Side-chain swaps in a minibinder against an epoxide hydrolase

The starting design is an 86-residue minibinder that lays two helices across its target, an epoxide hydrolase from the Terrabacteria group (possibly one domain of it).

Target sequence: MTTTEEFMSALQNAESSKDPSGLVALHAGDVTLSNLTSKTWKGTEGAQEFWERYLGDFETIHSEFTHHHESGGQGVMEWNAKGKLKNGDDIEYRGVSIIEIKDGKVGAFRTYYDSAAFVNPAQD

Starting binder: MTEKEKEDLREMLKDLRRMKIQALARIAELRRMFEAHYAKEEGGDDDDDDDDEEYEEYLEMMIKRAKKQIKDLEELKKIILKMLKQ

In silico complex, binder last:
């Protein structure tokens, strides 16, 4: 099982259990993580915070990985996520994530998705 | 690399292209919303000045995020193209 496959499985386990500890354990001690915001999380503490914030946005969330490939120390993943926000709204959105692999661990994580899926477009 | 693996990477490239097109369309829509906001100067209420600034800042933030998404999608495209050259 590749590092990317381990990461995908650990992410799905974190989503179902609401416990990111197994997922965080796959991260290198000097990992960097980013999403669509301008913030970068760093290190094991940053990874814990990043995934806790992610899980905390949802009442339920499940990612289905539709394509992935690992080559040259990098893993790319395409996914479709379905769930329910804390306010009760259903959500479904797609995205792409990449990991950089360092000594069998996740050395960097970046993810890209349509953030508008989290905003209910109000009438003017 | 197998032909199946190459096909999977090419499908990901098509999906990245679709995401970029969606982000560009979102920027265009956000700019139209900004312009429509300005066009409503008549009937504006002075008591809503803070809400107007927050709305404009929100639109600008969403445009900035969409532009960052496009830049990052181009970086992912380069990574996948490099994988295809192996």
């Amino acid at each position: 099982m590749t590092t990317t496959e381990e990461f995908m499985s650990a992410l799905q386990n974190a989503e179902s259990s609401k416990d990111p500890s197994g997922l965080v354990a796959l991260h290198a001690g000097d990992v960097t993580l980013s999403n669509l915001t301008s913030k970068t999380w760093k290190g094991t503490e940053g990874a814990q915070e990043f995934w806790e914030r992610y899980l905390g946005d949802f009442e339920t969330i499940h990612s289905e990985f539709t394509h992935h490939h690992e080559s040259g120390g990098q893993g790319v993943m395409e996914w479709n996520a379905k769930g329910k926000l804390k306010n009760g709204d259903d959500i479904e959105y797609r995205g792409v994530s990449i990991i950089e692999i360092k000594d069998g661990k996740v050395g960097a994580f970046r993810t890209y998705y349509d953030s508008a899926a989290f905003v209910n477009p109000a009438q003017d | 690399m197998t032909e199946k693996e190459k096909e999977d990477l090419r499908e990901m490239l098509k999906d990245l292209r679709r995401m970029k097109i969606q982000a560009l369309a979102r920027i265009a829509e956000l700019r139209r919303m900004f312009e429509a906001h300005y066009a409503k100067e008549e009937g504006g209420d002075d008591d809503d000045d803070d809400d107007d600034e927050e709305y404009e800042e929100y639109l600008e933030m969403m445009i900035k995020r969409a532009k960052k998404q496009i830049k990052d999608l181009e970086e992912l495209k380069k990574i996948i193209l490099k994988m295809l050259k192996q």

In the binder's first helix, L9, M12, L16 and M19 lie on target strands bearing H67, H69, V76 and V96, while D15 pairs with target R94. In the second, L76, I79, I80 and M83 cover a patch including target V76, V96, I98 and Y112, and E75 pairs with target R110. All structures and outcomes here come from computer prediction, with nothing measured at the bench. Each variant is built on, and compared with, the best design so far, called the baseline.

1. What do E5D and M83E do? Binder E5 rests on target H69, and M83, late in the second helix, lies against target H69, S71, Q74 and V76. The variant ranks worse, with no reliable placement on the target. Putting a charge against a valine is a plausible cost, though the shorter D5 may contribute.

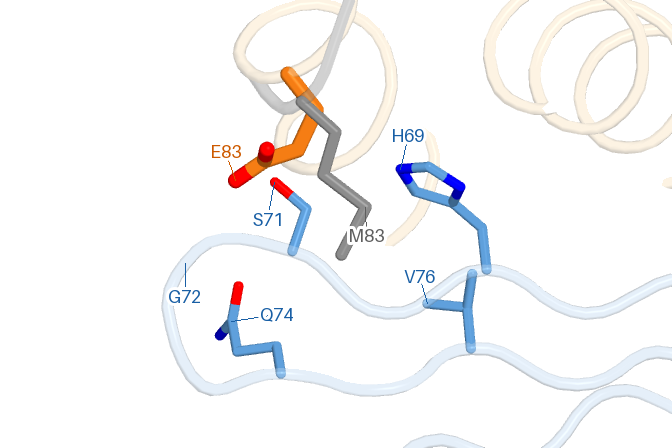
M83E overlaid on the baseline pose near target H69, S71, Q74 and V76, with the old side chain gray, the new one orange and target residues blue. These views use one predicted model apiece and draw its polar contacts as dashes; the text follows the consensus of the predictions, so the two can differ.

2. How do E75M, L76V and M83L fare? In the second helix, E75 forms the salt bridge to target R110, L76 covers target V96, I98 and Y112, and M83 sits by target V76. The swaps are predicted to impair binding, and the binder's position becomes uncertain. All the new residues are hydrophobic, so lost reach, altered shape or the missing charge may be responsible.

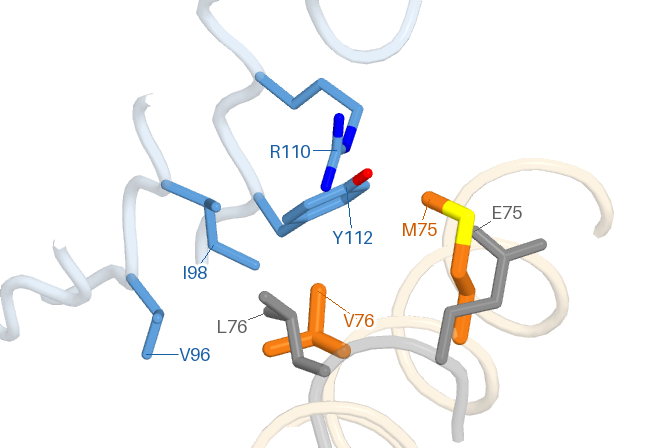
L76V and E75M beside target V96, I98, R110 and Y112.

3. What follows from D15A and R18W in the first helix? Binder D15 pairs with target R94 but also presses on the like-charged E78, while R18 has no lasting contact. This variant comes out far ahead in the prediction and becomes the baseline. A15 still touches target E78, and W18 lies against target R94 and D114, although binder M1 and E75 lose their contacts. Relief of charge repulsion and a broad new aromatic contact probably outweigh the lost salt bridges, but their shares cannot be separated.

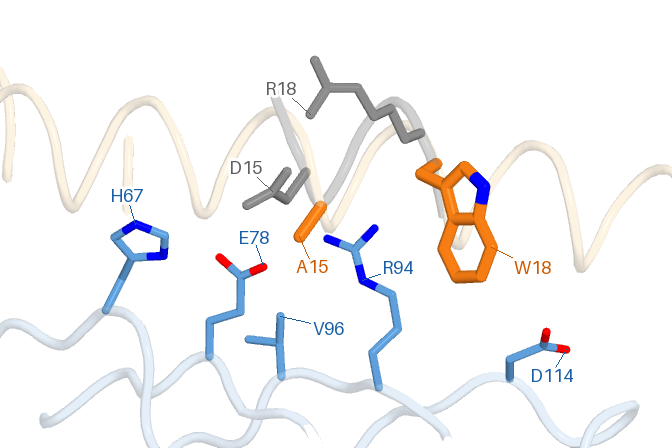
D15A and R18W with target E78, R94 and D114.

4. What comes of E11I and Q86M? Binder E11 leans on target H67 from the first helix, and the terminal Q86 grazes target S71. The pair is predicted to be very harmful. I11 keeps H67, M86 finds no stable partner, and binder W18 slips off target R94. That slip may matter, but the local contacts do not explain so large a drop.

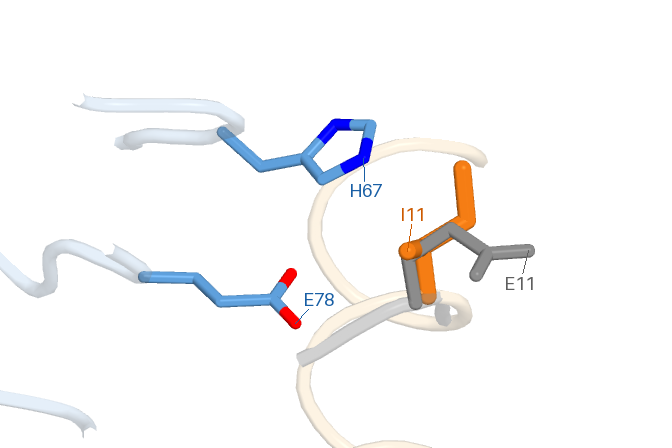
E11I next to target H67 and E78.

5. How does the first helix respond to E11L, M12Q and L16F? E11 touches target H67, M12 spans target H67, H68 and V76 through E78, and L16 meets target V96. The variant ranks far worse and has no dependable pose. A polar amide at 12 may suit the valine poorly, and a ring at 16 may crowd the interface.

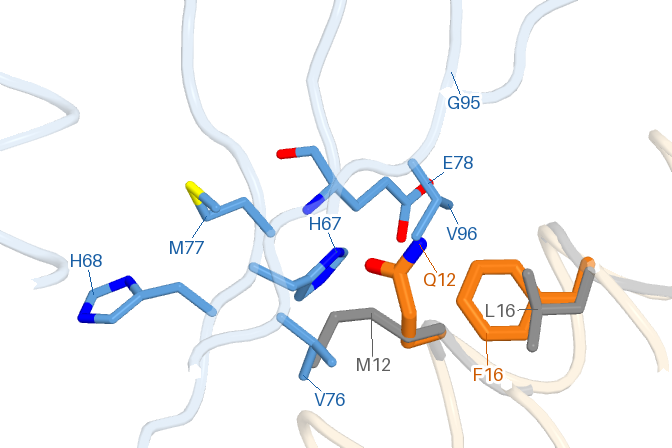
M12Q and L16F overlaid on the baseline pose near target H67, V76, E78 and V96.

6. What happens with L9M, A15T and R65E? Binder L9 rests on target H69 and A15 on target E78, while R65, in the second helix, skims the target's L36–S38 loop. The design falls behind in the prediction. Yet M9 adds target V76, T15 hydrogen-bonds to target E78 and R94, and E65 does so to target S38, while binder I80 leaves target V76. The new bonds may not repay the cost of stripping water from polar groups.

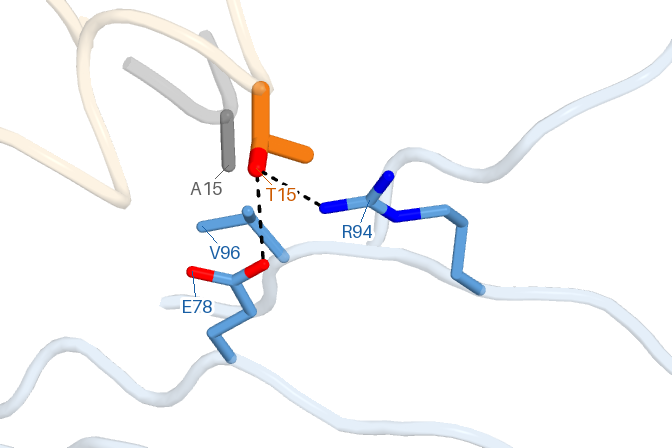
A15T among target E78, R94 and V96.

7. What is the effect of D8T with L16M? In the first helix, D8 lies against target H67 and L16 against target V96. The variant is predicted to bind much more weakly, and no trustworthy arrangement emerges. Methionine may fit V96 less snugly than leucine, or threonine, a poor helix former, may unsettle the helix.

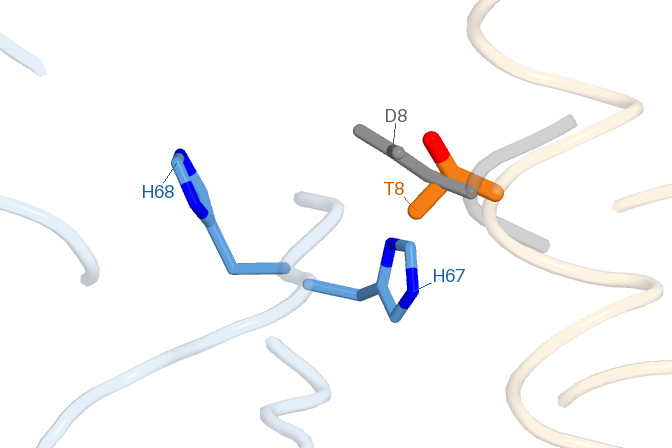
D8T beside target H67 and H68.

8. Where do E11R, M12I and R65Q leave the design? E11 touches target H67, M12 stretches from target H67 to E78, and R65 brushes the target's L36 loop. The swaps are predicted to be harmless but bring no gain, so the baseline stays. R11 keeps H67 and Q65 remains marginal. I12 holds target H67, H68 and V76, trading M77 and E78 for V96, which suggests that another hydrophobic shape can serve here.

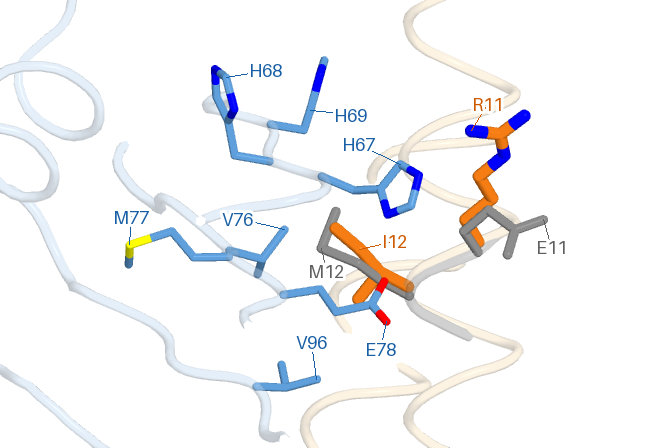
M12I and E11R with target H67, H68, V76 and V96.

9. What if D8T is paired with D72S? Binder D8 sits on target H67, and D72, in the second helix, both touches and hydrogen-bonds to target Y112. This combination ranks far worse. T8 keeps H67, but S72 has no lasting contact, and binder M12, W18 and I80 each lose a partner. Serine is probably too short to reach the tyrosine, although D8T appears in the seventh variant too and may share the blame.

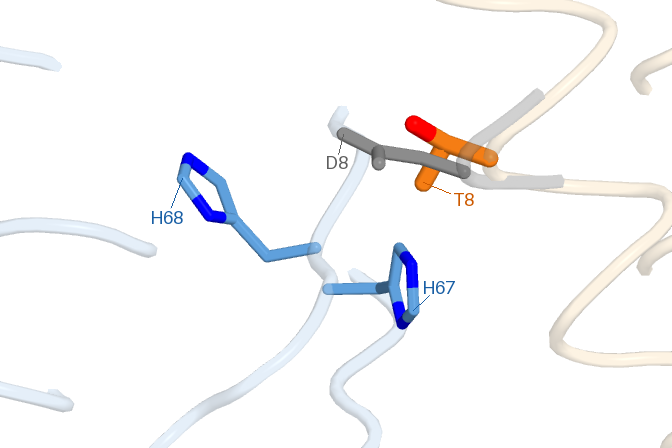
D8T near target H67 and H68.

10. How do R65L, L76I and Q86E compare? R65 grazes the target's L36 loop, L76 lies on target I98 and Y112, and Q86 brushes target S71. The prediction puts this variant far behind. L65 stays peripheral, I76 adds target V96 and E86 hydrogen-bonds to S71, but binder I79 loses target I98. Isoleucine branches nearer the backbone than leucine and may disturb its neighbor's fit, though the contacts hardly explain the size of the loss.

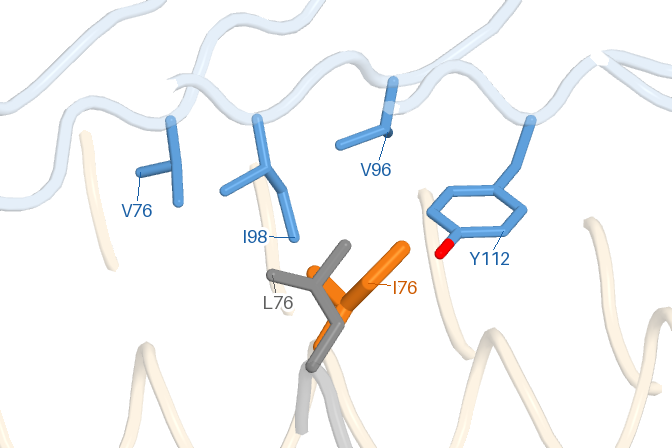
L76I against target V96, I98 and Y112.

11. What do D8L and A15N bring? Along the first helix, D8 meets target H67 and A15 meets target E78. They are predicted to impair binding severely, leaving the pose unresolved. As with aspartate and threonine, a larger polar group at 15 may be awkward beside E78, though losing D8 could matter as much.

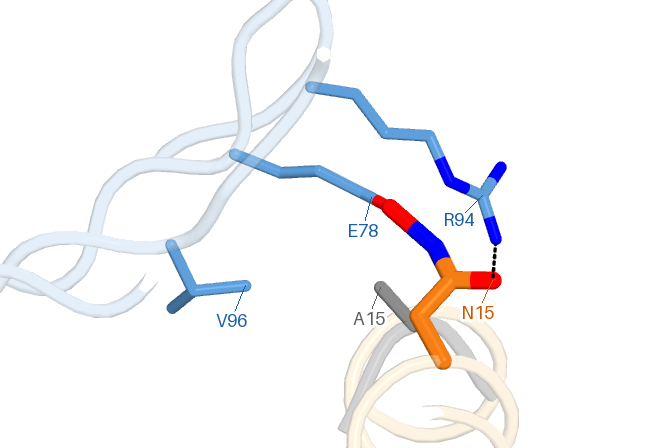
A15N by target E78, R94 and V96.

12. What results from E11R, D72H and M83A? E11 contacts target H67, D72 bonds to target Y112, and M83 covers target H69, S71, Q74 and V76. The variant is predicted to bind far more weakly and finds no convincing position. Since E11R is tolerated in the eighth variant, the likelier causes are the changed partner for Y112 and the space alanine leaves at 83.

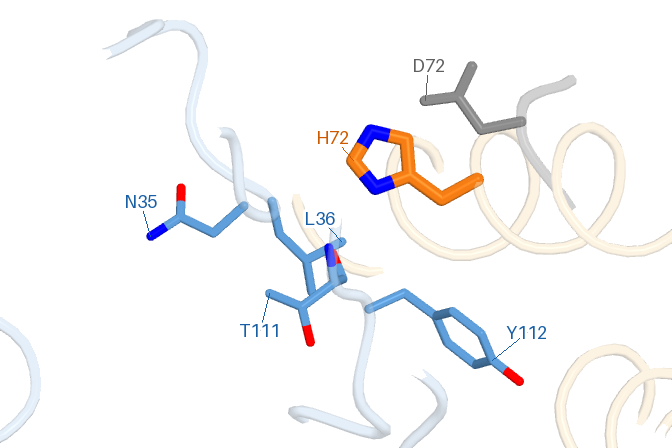
D72H near target L36 and Y112.

13. How do D8E, M12R and I79Y play out? D8 touches target H67, M12 lies over target V76 and its neighbors, and I79, in the second helix, meets target Q74 and I98. The set ranks far worse, with no reliable pose. Arginine would bring charge to a partly hydrophobic site, and tyrosine may be too bulky beside I98.

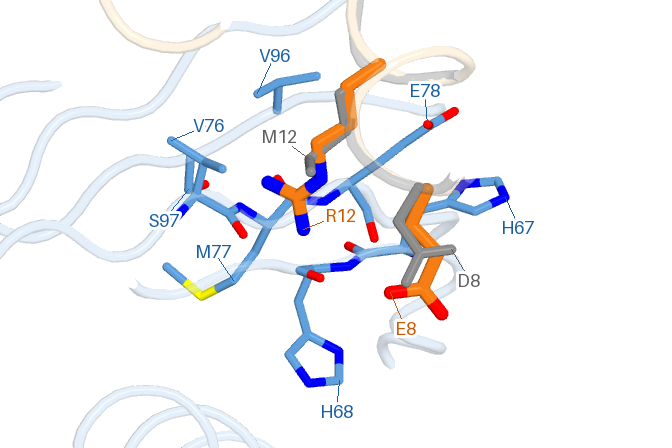
M12R and D8E overlaid on the baseline pose near target H67, H68, V76 and E78.

14. What about M19L, R26M and E29R in the first helix? M19 lies on target G95, V96, Y112 and Y113, while R26 and E29 have no regular partners. The swaps are predicted to improve binding, and all join the baseline. L19 keeps those contacts and adds target D114, M26 reaches target A116, and R29 stays clear. Extending the nonpolar face toward A116 probably helps, though no swap is tested alone.

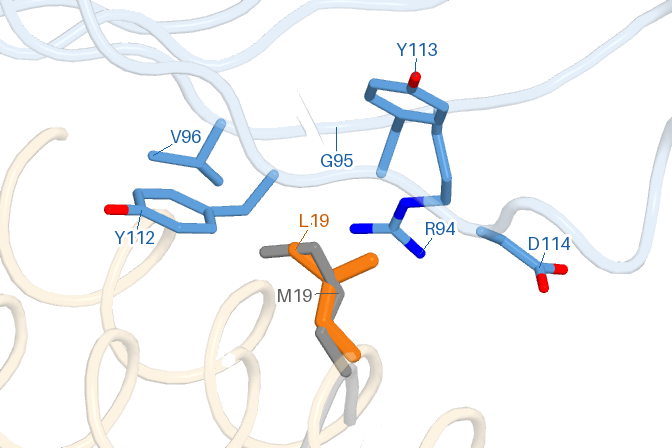
M19L among target G95, V96, Y112, Y113 and D114.

15. What changes with L9V and L73A? Binder L9 rests on target H69, and L73, in the second helix, on target Y112. The variant comes out far behind in the prediction. V9 keeps H69, but A73 only skims Y112, binder D72 loses its hydrogen bond to that tyrosine, and L19 leaves target V96. Binder K68 gains contacts at target N35 and T37, apparently too little to offset looser packing around Y112.

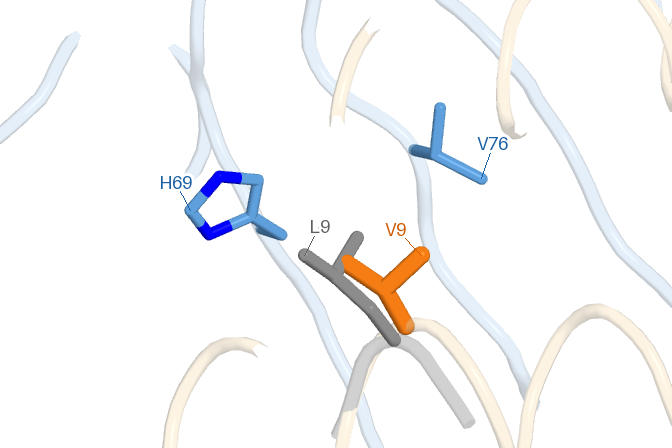
L9V with target H69 and V76.

16. How does L73A fare alongside M1H and L76F? The first residue, M1, grazes target H69, L73 touches target Y112, and L76 covers target I98 and Y112. Together they are predicted to be very harmful. H1 stays marginal and F76 adds target V96 and S97, with fresh contacts also appearing near the target's C-terminus. However, A73 and binder L19 lose Y112, and the D72 hydrogen bond goes again, suggesting that L73 helps secure the tyrosine.

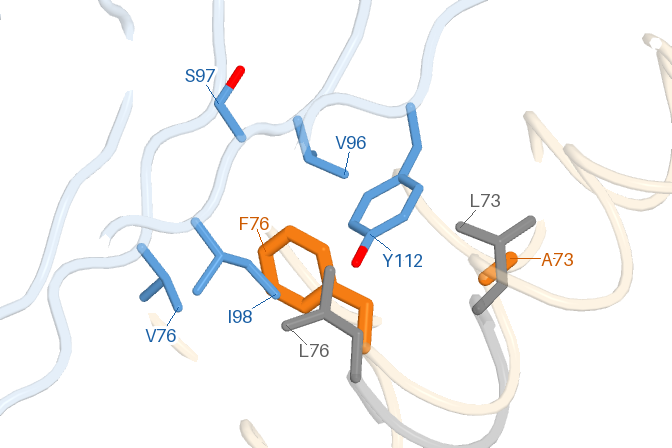
L76F and L73A near target V96, S97, I98 and Y112.

17. What do M33R and R65Q do? M33, in the first helix, has no consistent target contact, and R65 rests on target T37. The predicted ranking is essentially unchanged, and the baseline stands. R33 hydrogen-bonds to the backbone of target Q123, while Q65 lightly brushes target L36 through S38. These exposed edge contacts probably count for little.

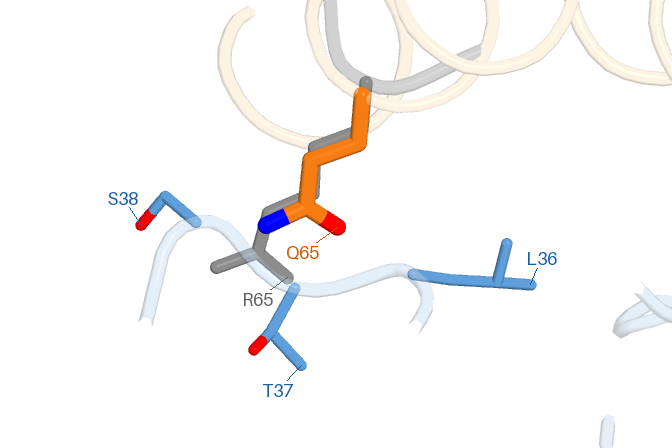
R65Q beside target L36, T37 and S38.

The best design overall is the fourteenth variant, carrying D15A, R18W, M19L, R26M and E29R. It ranks far better than the start, and its interface is predicted with confidence.

Final binder: MTEKEKEDLREMLKALRWLKIQALAMIARLRRMFEAHYAKEEGGDDDDDDDDEEYEEYLEMMIKRAKKQIKDLEELKKIILKMLKQ

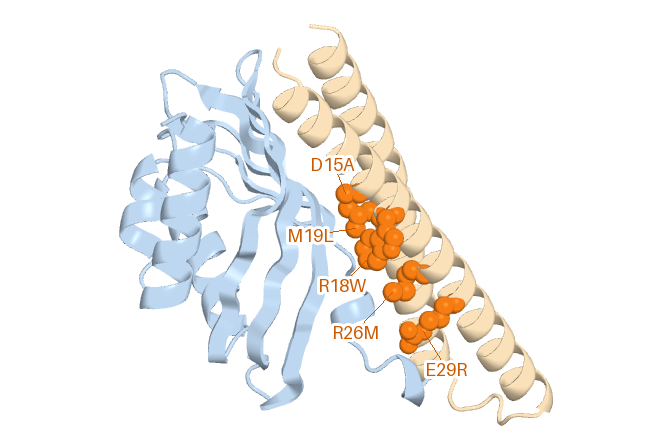
The final complex, with the target pale blue, the binder pale orange and side chains that differ from the start as orange spheres.

What does this target want from a binder? The predictions favor a fitted hydrophobic face over target V76, V96, I98 and Y112. That means methionine or isoleucine at binder position 12, leucine at 16, 19, 73 and 76, isoleucine at 79 and 80, and methionine at 83. They favor a small alanine at 15 beside target E78, together with tryptophan at 18 against target R94 and D114, and methionine at 26 reaching target A116. D72 is worth keeping as a hydrogen-bond partner for target Y112, as are D8 and L9 by target H67 and H69.

Because swaps come in groups, each preference is an inference. The predictions disfavor charged or polar residues at 12 and 83, larger polar ones at 15, shortening 72 or 73, and aromatic rings at 16, 76 or 79. Even similar hydrophobic replacements at 76 fall behind, and added hydrogen bonds at the edges bring no predicted gain in these variants.